Q: What surface of the target does this nanobody cover? The target is a PqqD family protein from the Asgard group.

Target sequence: MDLDVRPIHSGQRVGLELSRRQIVLKNEEGDTKEVAPLVYVVWRKCNSENTVNDLIEYCVDRTRKSKEFISGIVFDILKDLKNTGFLEY

Starting nanobody: QVKLEESGGGLVQAGGSLRLSCAASGSTSKLSSVGWFRQAPGKEREFVADIDSKRGNTYYADSVKGRFTIYRDNYKNTVYLQMNSLKPEDTAVYYCNAFDVYNLIHYWGQGTQVTVSS

This is the structural model for those sequences.
């Protein structure tokens, strides 16, 4: 994945599922998706101004885990959000 | 829901070796990684080593690369940290950490003291 790409999210937050700690997103096709807290944070920060590297560094700071581990997690999140219609890059 | 039990700490001379163990129990299926942090007196807790659950990839802090090896025994649901060529600056309380990355949940063991004398 190119670290200099600036992803942009699509859809909007439409609710919370507090018992499972999930955020509910809805895309332009009307699909809904429950996402975990880290997925929501990444999605929200995909605002065309943050590079993939910026997203990784933010997540490293939040989790205190290695950049290499977090890079893999962020890549998986970005792929899933794109494949389900919540992100472009 | 996740319980971590550490063992293997102690006193060792510089140049020596120790093996730490972390046995995990409870709801472990959501864990993204298990690893080790350490905290020396007067310092902040720092990352040491990690092994991810998906592919078994390992990650190390620069200060321990080549000296420490993390590995997993899936039959025992236990993660080990083999610490070789120990130095006085490795003296710290070592904490097992299990992490659910998607929910941003860290689970911690009680800590085990490692003391390296010169």
């Amino acid at each position: 994945m190119d670290l200099d790409v600036r992803p942009i999210h699509s859809g909007q937050r439409v609710g919370l599922e507090l018992s499972r700690r999930q955020i509910v997103l809805k895309n332009e096709e009307g699909d809904t998706k429950e996402v975990a807290p880290l997925v929501y944070v990444v999605w929200r920060k995909c605002n065309s101004e943050n590079t993939v590297n910026d997203l990784i560094e933010y997540c490293v700071d939040r989790t205190r885990k290695s950049k290499e581990f977090i890079s893999g997690i962020v890549f998986d999140i970005l792929k899933d959000l794109k494949n389900t219609g919540f992100l472009e890059y | 829901q996740v319980k971590l039990e550490e063992s293997g700490g102690g006193l060792v001379q510089a140049g020596g070796s120790l093996r730490l163990s972390c046995a995990a129990s409870g709801s472990t299926s959501k864990l993204s990684s298990v690893g080790w942090f350490r905290q020396a007196p007067g310092k902040e807790r720092e990352f040491v080593a990690d092994i991810d659950s998906k592919r078994g990839n390992t990650y190390y802090a620069d200060s321990v690369k080549g000296r420490f090896t993390i590995y997993r025994d899936n039959y025992k649901n236990t993660v080990y940290l083999q610490m070789n060529s120990l130095k006085p600056e490795d003296t710290a309380v070592y904490y097992c950490n299990a992490f659910d990355v998607y929910n941003l949940i860290h689970y911690w063991g009680q800590g085990t003291q490692v003391t390296v004398s010169s």

A: It covers the target's loop from Arg64 to Ser66, the flanking helical residues Thr63, Glu68, Phe69, Ile73 and Ile77, and a neighbouring patch with Leu38, Val39 and Arg21. Numbering is sequential along each chain, with no antibody scheme. All structures and binding outcomes here are computed predictions, not assay results.

Q: The first trial is D100R. What does the binder's Asp100 touch?

A: This CDR3 residue has no lasting contact with the target. With the mutation, predicted affinity rises sharply, and the variant becomes the baseline. Arg100 has no lasting contact either, although the binder's Leu104 now meets the target's Arg62. The effect may be indirect, as the contacts hardly explain its size.

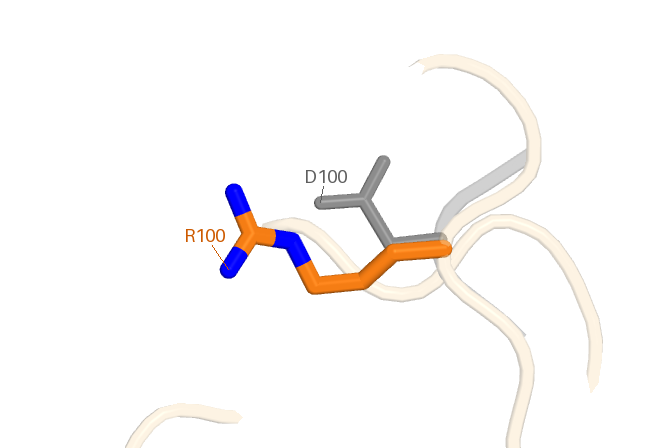
The D100R site, with the old side chain gray and the new one orange; target residues, blue in close-ups, are too distant to appear here. The close-ups each come from a single predicted structure, whose polar contacts are dashed; the discussion ignores those that don't recur across predictions.

Q: What about N103Y?

A: Asn103, in CDR3, only grazes the target's Arg21, Gln22 and Pro37. Predicted affinity rises, so N103Y joins D100R in the baseline. Tyr103 lies against the target's Arg21, Ala36 and Pro37 and hydrogen-bonds to Gln22 and the Arg20 backbone. The binder's Phe99 also gains contact with the target's Phe69. The larger ring probably covers surface that asparagine can scarcely reach.

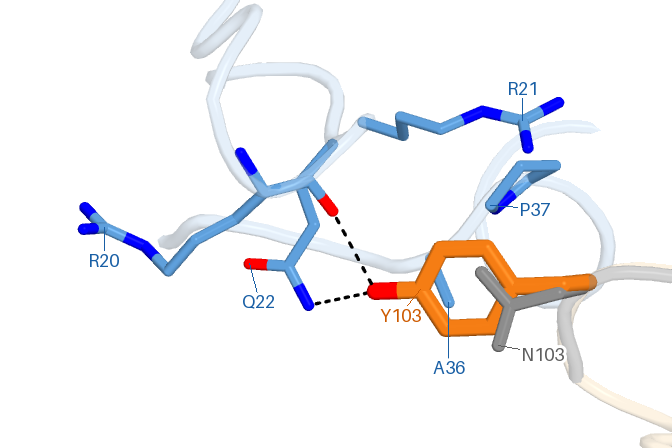
N103Y beside target residues Arg20, Arg21, Gln22, Ala36 and Pro37.

Q: How does Y102F fare, next door in CDR3?

A: Tyr102 rests against the target's Val39, Ile73 and Ile77, and its backbone hydrogen-bonds to that of the target's Leu38. Predicted affinity is about level, and the baseline keeps tyrosine. Phe102 preserves all these contacts, which suggests that this hydrophobic patch uses the ring and has little need of the hydroxyl.

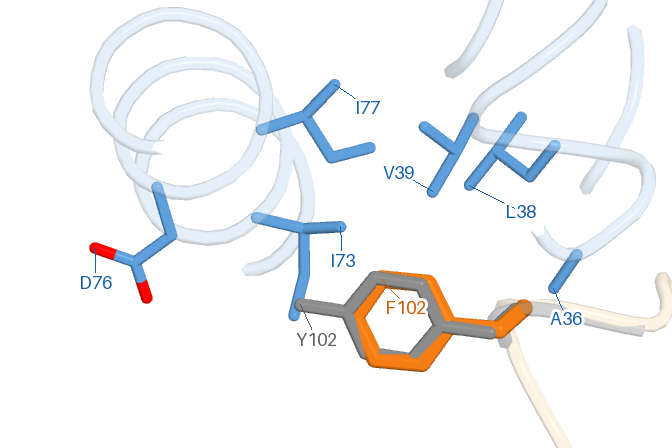
Y102F with target residues Leu38, Val39, Ile73 and Ile77.

Q: And the same exchange in Y103F?

A: The binder's Tyr103 contacts the target's Arg21, Ala36 and Pro37, with hydrogen bonds to Arg20 and Gln22. There is little change in predicted affinity, and the baseline stands. Phe103 loses the hydrogen bonds but keeps the packing, so the ring probably supplies most of the advantage over asparagine.

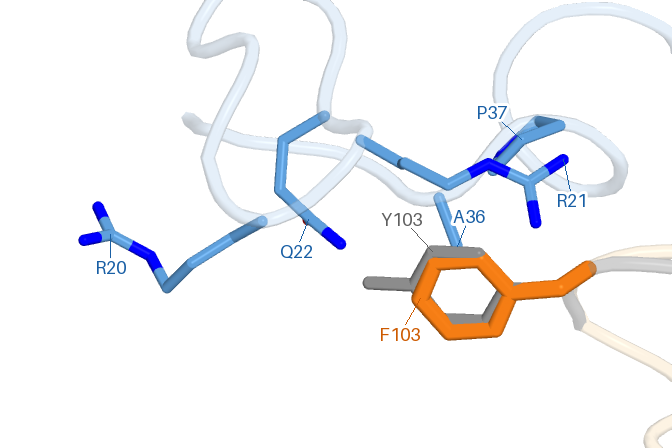
Y103F with target residues Arg20, Arg21, Gln22, Ala36 and Pro37.

Q: What happens with V101I/Y102V?

A: In CDR3, Val101 touches the target's Phe69 and Ile73, while Tyr102 covers its Val39, Ile73 and Ile77. Predicted affinity falls steeply, and the pair is dropped. The variant cannot be placed reliably on the target, so its contacts are unknown. Isoleucine may crowd its site, or valine may be too small to replace a ring, but the trial cannot separate these possibilities.

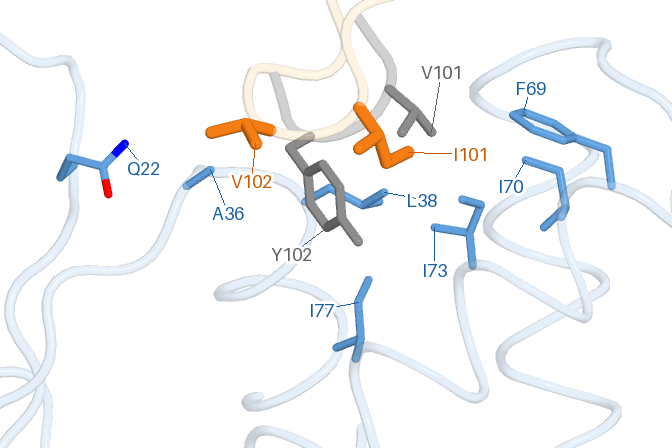
V101I/Y102V with target residues including Leu38, Phe69, Ile73 and Ile77.

Q: What does Y59L do in CDR2?

A: Tyr59 sits against the target's Ser66, Glu68 and Phe69, where the loop enters a helix. The result is a large fall in predicted affinity, and tyrosine stays. Leu59 makes no persistent contact. Elsewhere, the binder's Asn97 and Tyr103 lose their hydrogen bonds to the target's Lys65 and Arg20 respectively, and its Phe99 leaves the target's Phe69. Tyrosine may therefore help seat the whole binder.

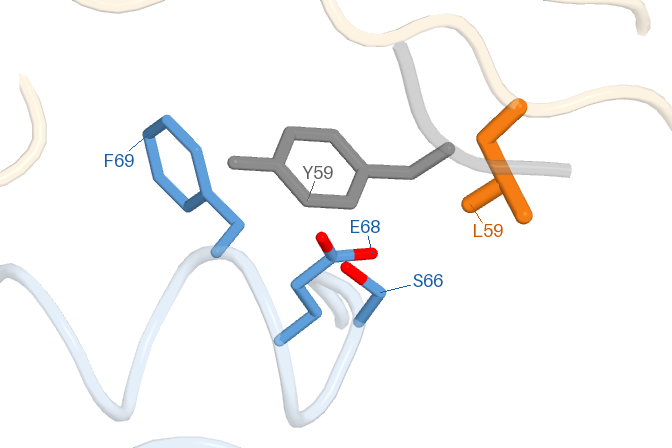
Y59L near target residues Ser66, Glu68 and Phe69.

Q: And D50E/Y59T, both in CDR2?

A: Asp50 forms a salt bridge with the target's Lys65, and Tyr59 leans on its Ser66, Glu68 and Phe69. Predicted affinity falls far below the baseline, so neither mutation is kept. Glu50 retains the bridge and the binder's Tyr102 gains contact with the target's Ala36, but Thr59 has no stable partner. Losing tyrosine is a plausible cause, though the longer acid could also contribute.

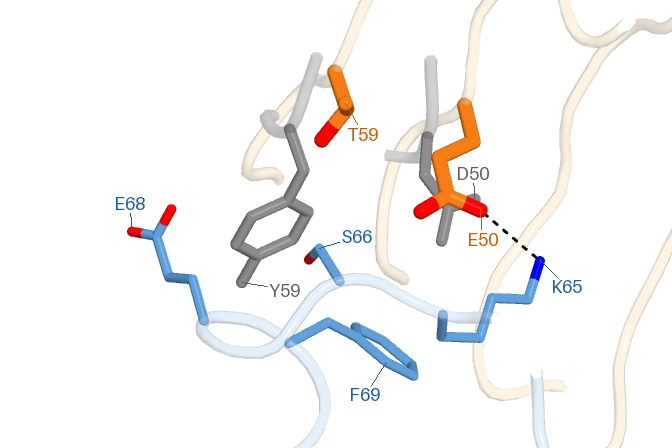
D50E/Y59T with target residues Lys65, Ser66, Glu68 and Phe69.

Q: What comes of V101Q?

A: The binder's Val101 nestles against Phe69 and Ile73 on a target helix. Predicted affinity falls heavily, and valine remains. No dependable bound arrangement emerges. A longer, polar side chain probably suits these nonpolar neighbours poorly, since burying an amide without hydrogen-bond partners is costly.

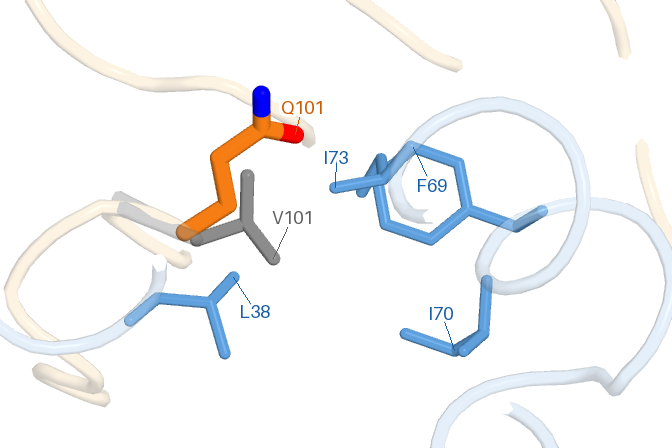
V101Q among target residues Leu38, Phe69, Ile70 and Ile73.

Q: How about Y59R?

A: This replaces the CDR2 ring that meets the target's Ser66, Glu68 and Phe69. Predicted affinity falls sharply, leaving the baseline as it is. Arg59 presses against the target's Lys65, bringing like charges together. The binder's Tyr102 picks up the target's Ala36, while its Phe99 loses the target's Phe69. Repulsion may add to the cost, but uncharged leucine also fares badly, so the missing tyrosine is the likelier common cause.

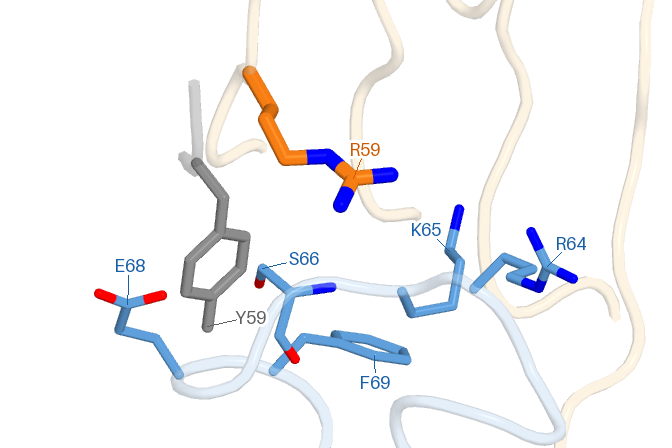
Y59R with target residues Arg64, Lys65, Ser66, Glu68 and Phe69.

Q: What is the outcome of Y102K/Y103N?

A: In CDR3, Tyr102 covers the target's Val39, Ile73 and Ile77, and Tyr103 the surface around its Arg21 and Pro37. A large fall in predicted affinity follows, and both tyrosines stay. The modelled complex is too uncertain to give contacts. Y103N undoes an earlier gain, and Y102K would put a charge on a hydrophobic patch, so both may contribute.

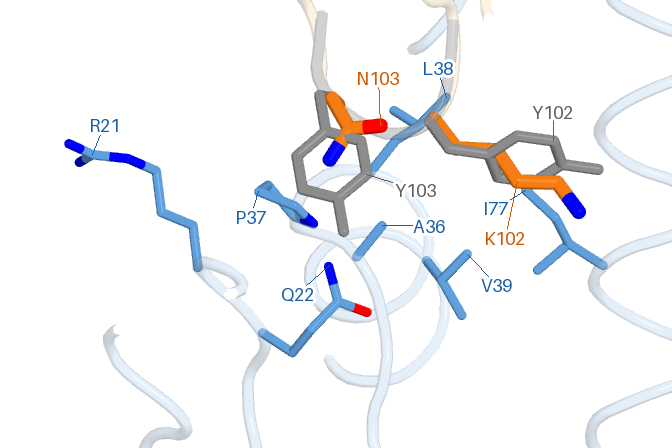
Y102K/Y103N with target residues including Arg21, Pro37, Val39 and Ile77.

Q: What about D52I?

A: Asp52, in CDR2, touches the target's Phe69. Predicted affinity holds roughly steady, and the baseline keeps aspartate. Ile52 touches the same ring, while the binder's Phe99 loses contact with it. Since an acid and a hydrophobic residue serve about equally, this position seems fairly tolerant.

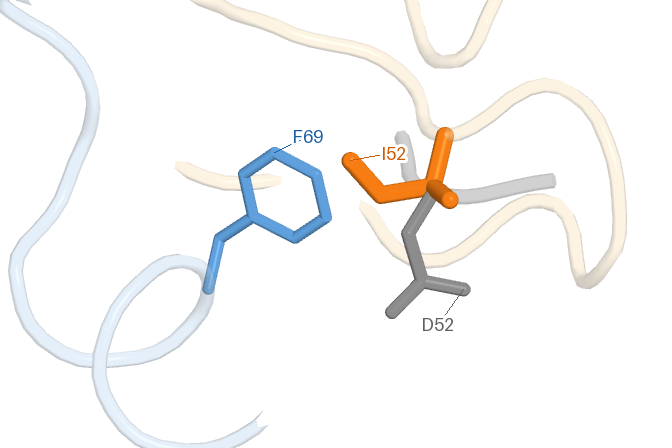
D52I beside the target's Phe69.

Q: And D50P/Y102H?

A: The binder's Asp50 pairs with the target's Lys65, and its Tyr102 lies on the hydrophobic patch around the target's Ile73. Predicted affinity falls a long way, and the pair is discarded. There is no trustworthy placement for this variant. Proline removes the charge and may distort the backbone, while histidine is smaller and more polar than tyrosine. Neither can be singled out.

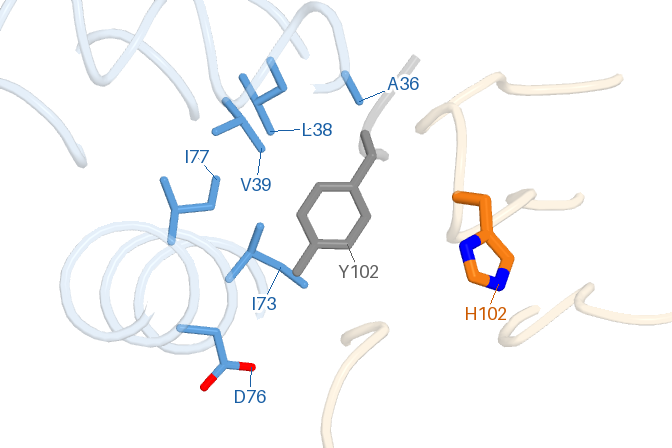
Y102H, with the variant laid onto the earlier design's pose, near target residues Leu38, Val39, Ile73 and Ile77.

Q: How does Y59F compare with the baseline?

A: It removes the hydroxyl from the binder's Tyr59, which contacts the target's Ser66, Glu68 and Phe69. Predicted affinity falls steeply, so tyrosine is retained. Phe59 still meets the target's Glu68 and Phe69, but no longer Ser66. The hydroxyl appears to matter here, unlike at binder positions 102 and 103. No hydrogen bond from it is evident, however, so the contacts do not fully explain the loss.

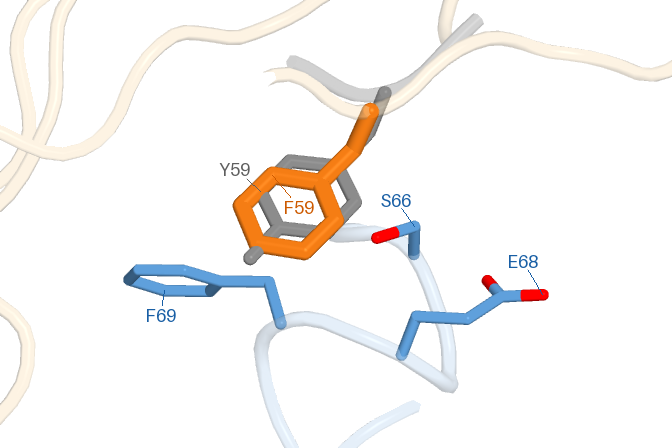
Y59F with target residues Ser66, Glu68 and Phe69.

Q: What happens with V34M/F99L?

A: Val34, in CDR1, has no regular target contact, while Phe99, in CDR3, touches the target's Thr63, Lys65 and Phe69. Predicted affinity rises, and both mutations enter the baseline. Met34 also stays out of steady contact. Leu99 keeps the target's Thr63 and Lys65, but neither it nor the binder's Val101 now reaches the target's Phe69. Leucine might fit the loop better, or methionine might adjust the nanobody's core. The contacts do not explain the gain, and neither mutation can take sole credit.

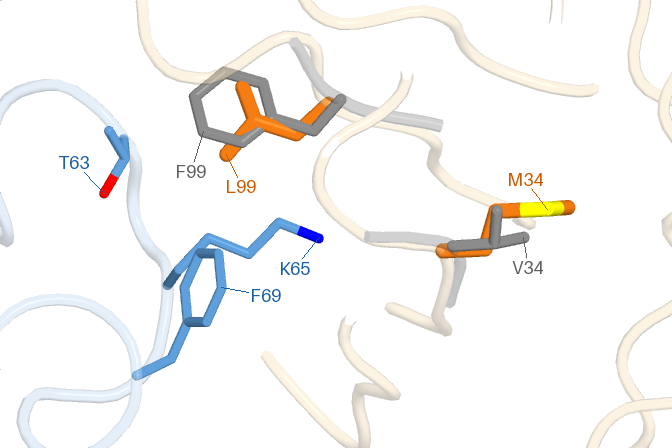
V34M/F99L with target residues Thr63, Lys65 and Phe69.

Q: What does S32T/D50Y do?

A: Ser32, in CDR1, just brushes the target's Phe69, and Asp50, in CDR2, lies against its Lys65 in a salt bridge. Predicted affinity falls greatly, and neither mutation is carried forward. Thr32 remains marginal. Tyr50 contacts the target's Lys65 and Phe69 and hydrogen-bonds to Ser66, but the bridge is gone. The binder's Ser33 and Phe47 lose the target's Phe69 and Ser66 respectively, and its Arg45 loses a backbone hydrogen bond to the target's Arg64. The new contacts probably cannot repay the lost charge pairing and disturbed neighbours, though S32T may play a part.

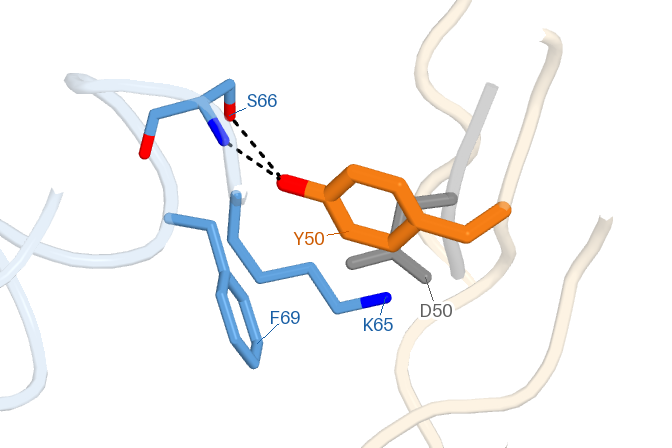
D50Y with target residues Lys65, Ser66 and Phe69.

Q: And S33W?

A: Ser33, in CDR1, hydrogen-bonds to the target's Lys65 and touches its Phe69. Predicted affinity falls sharply, and serine stays. The variant has no convincing bound position. Tryptophan is probably too bulky for this site, and it cannot accept a hydrogen bond from lysine as serine's hydroxyl does.

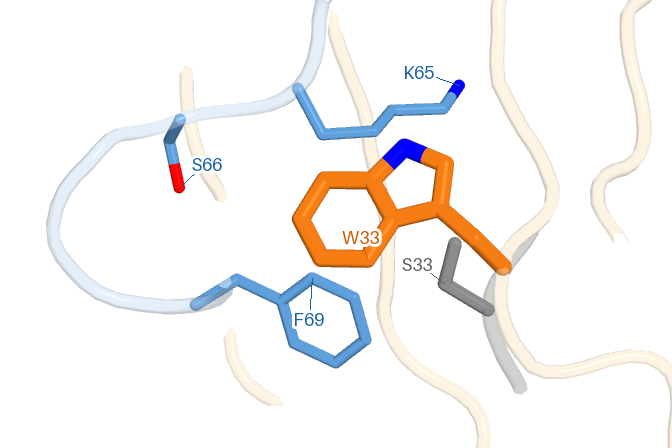
S33W with target residues Lys65, Ser66 and Phe69.

Q: Which design is best overall?

A: It is V34M/F99L/D100R/N103Y, with predicted affinity far above that of the start and a confidently modelled interface.

Final sequence: QVKLEESGGGLVQAGGSLRLSCAASGSTSKLSSMGWFRQAPGKEREFVADIDSKRGNTYYADSVKGRFTIYRDNYKNTVYLQMNSLKPEDTAVYYCNALRVYYLIHYWGQGTQVTVSS

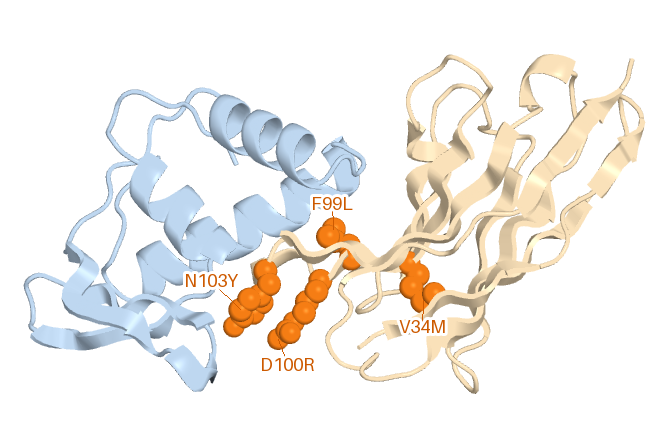
The whole final complex, with the target pale blue, the binder pale orange and side chains that differ from the start as orange spheres.

Q: What does this target want from a binder?

A: The predictions favor compact polar partners around the target's Lys65: the binder's Asp50 for the salt bridge, with Ser33 and Asn97 for hydrogen bonds. Framework residues Phe37, Arg45 and Phe47 also hold that loop, though no trial varies them. At binder position 59, they favor tyrosine specifically.

In CDR3, they favor a small hydrophobic residue, valine, at 101, an aromatic ring at 102 against the target's Val39, Ile73 and Ile77, and another at 103 against its Arg21, Ala36 and Pro37. Tyrosine or phenylalanine serves at either ring position. The binder's Arg100 is strongly favored despite lacking a steady contact, and Met34 with Leu99 is favored as a pair.

They argue against bulk or positive charge beside the target's Lys65 and polar replacements facing its hydrophobic helix. Giving up the binder's Asp50 or its ring at 102 also looks costly, although that evidence comes only from paired mutations.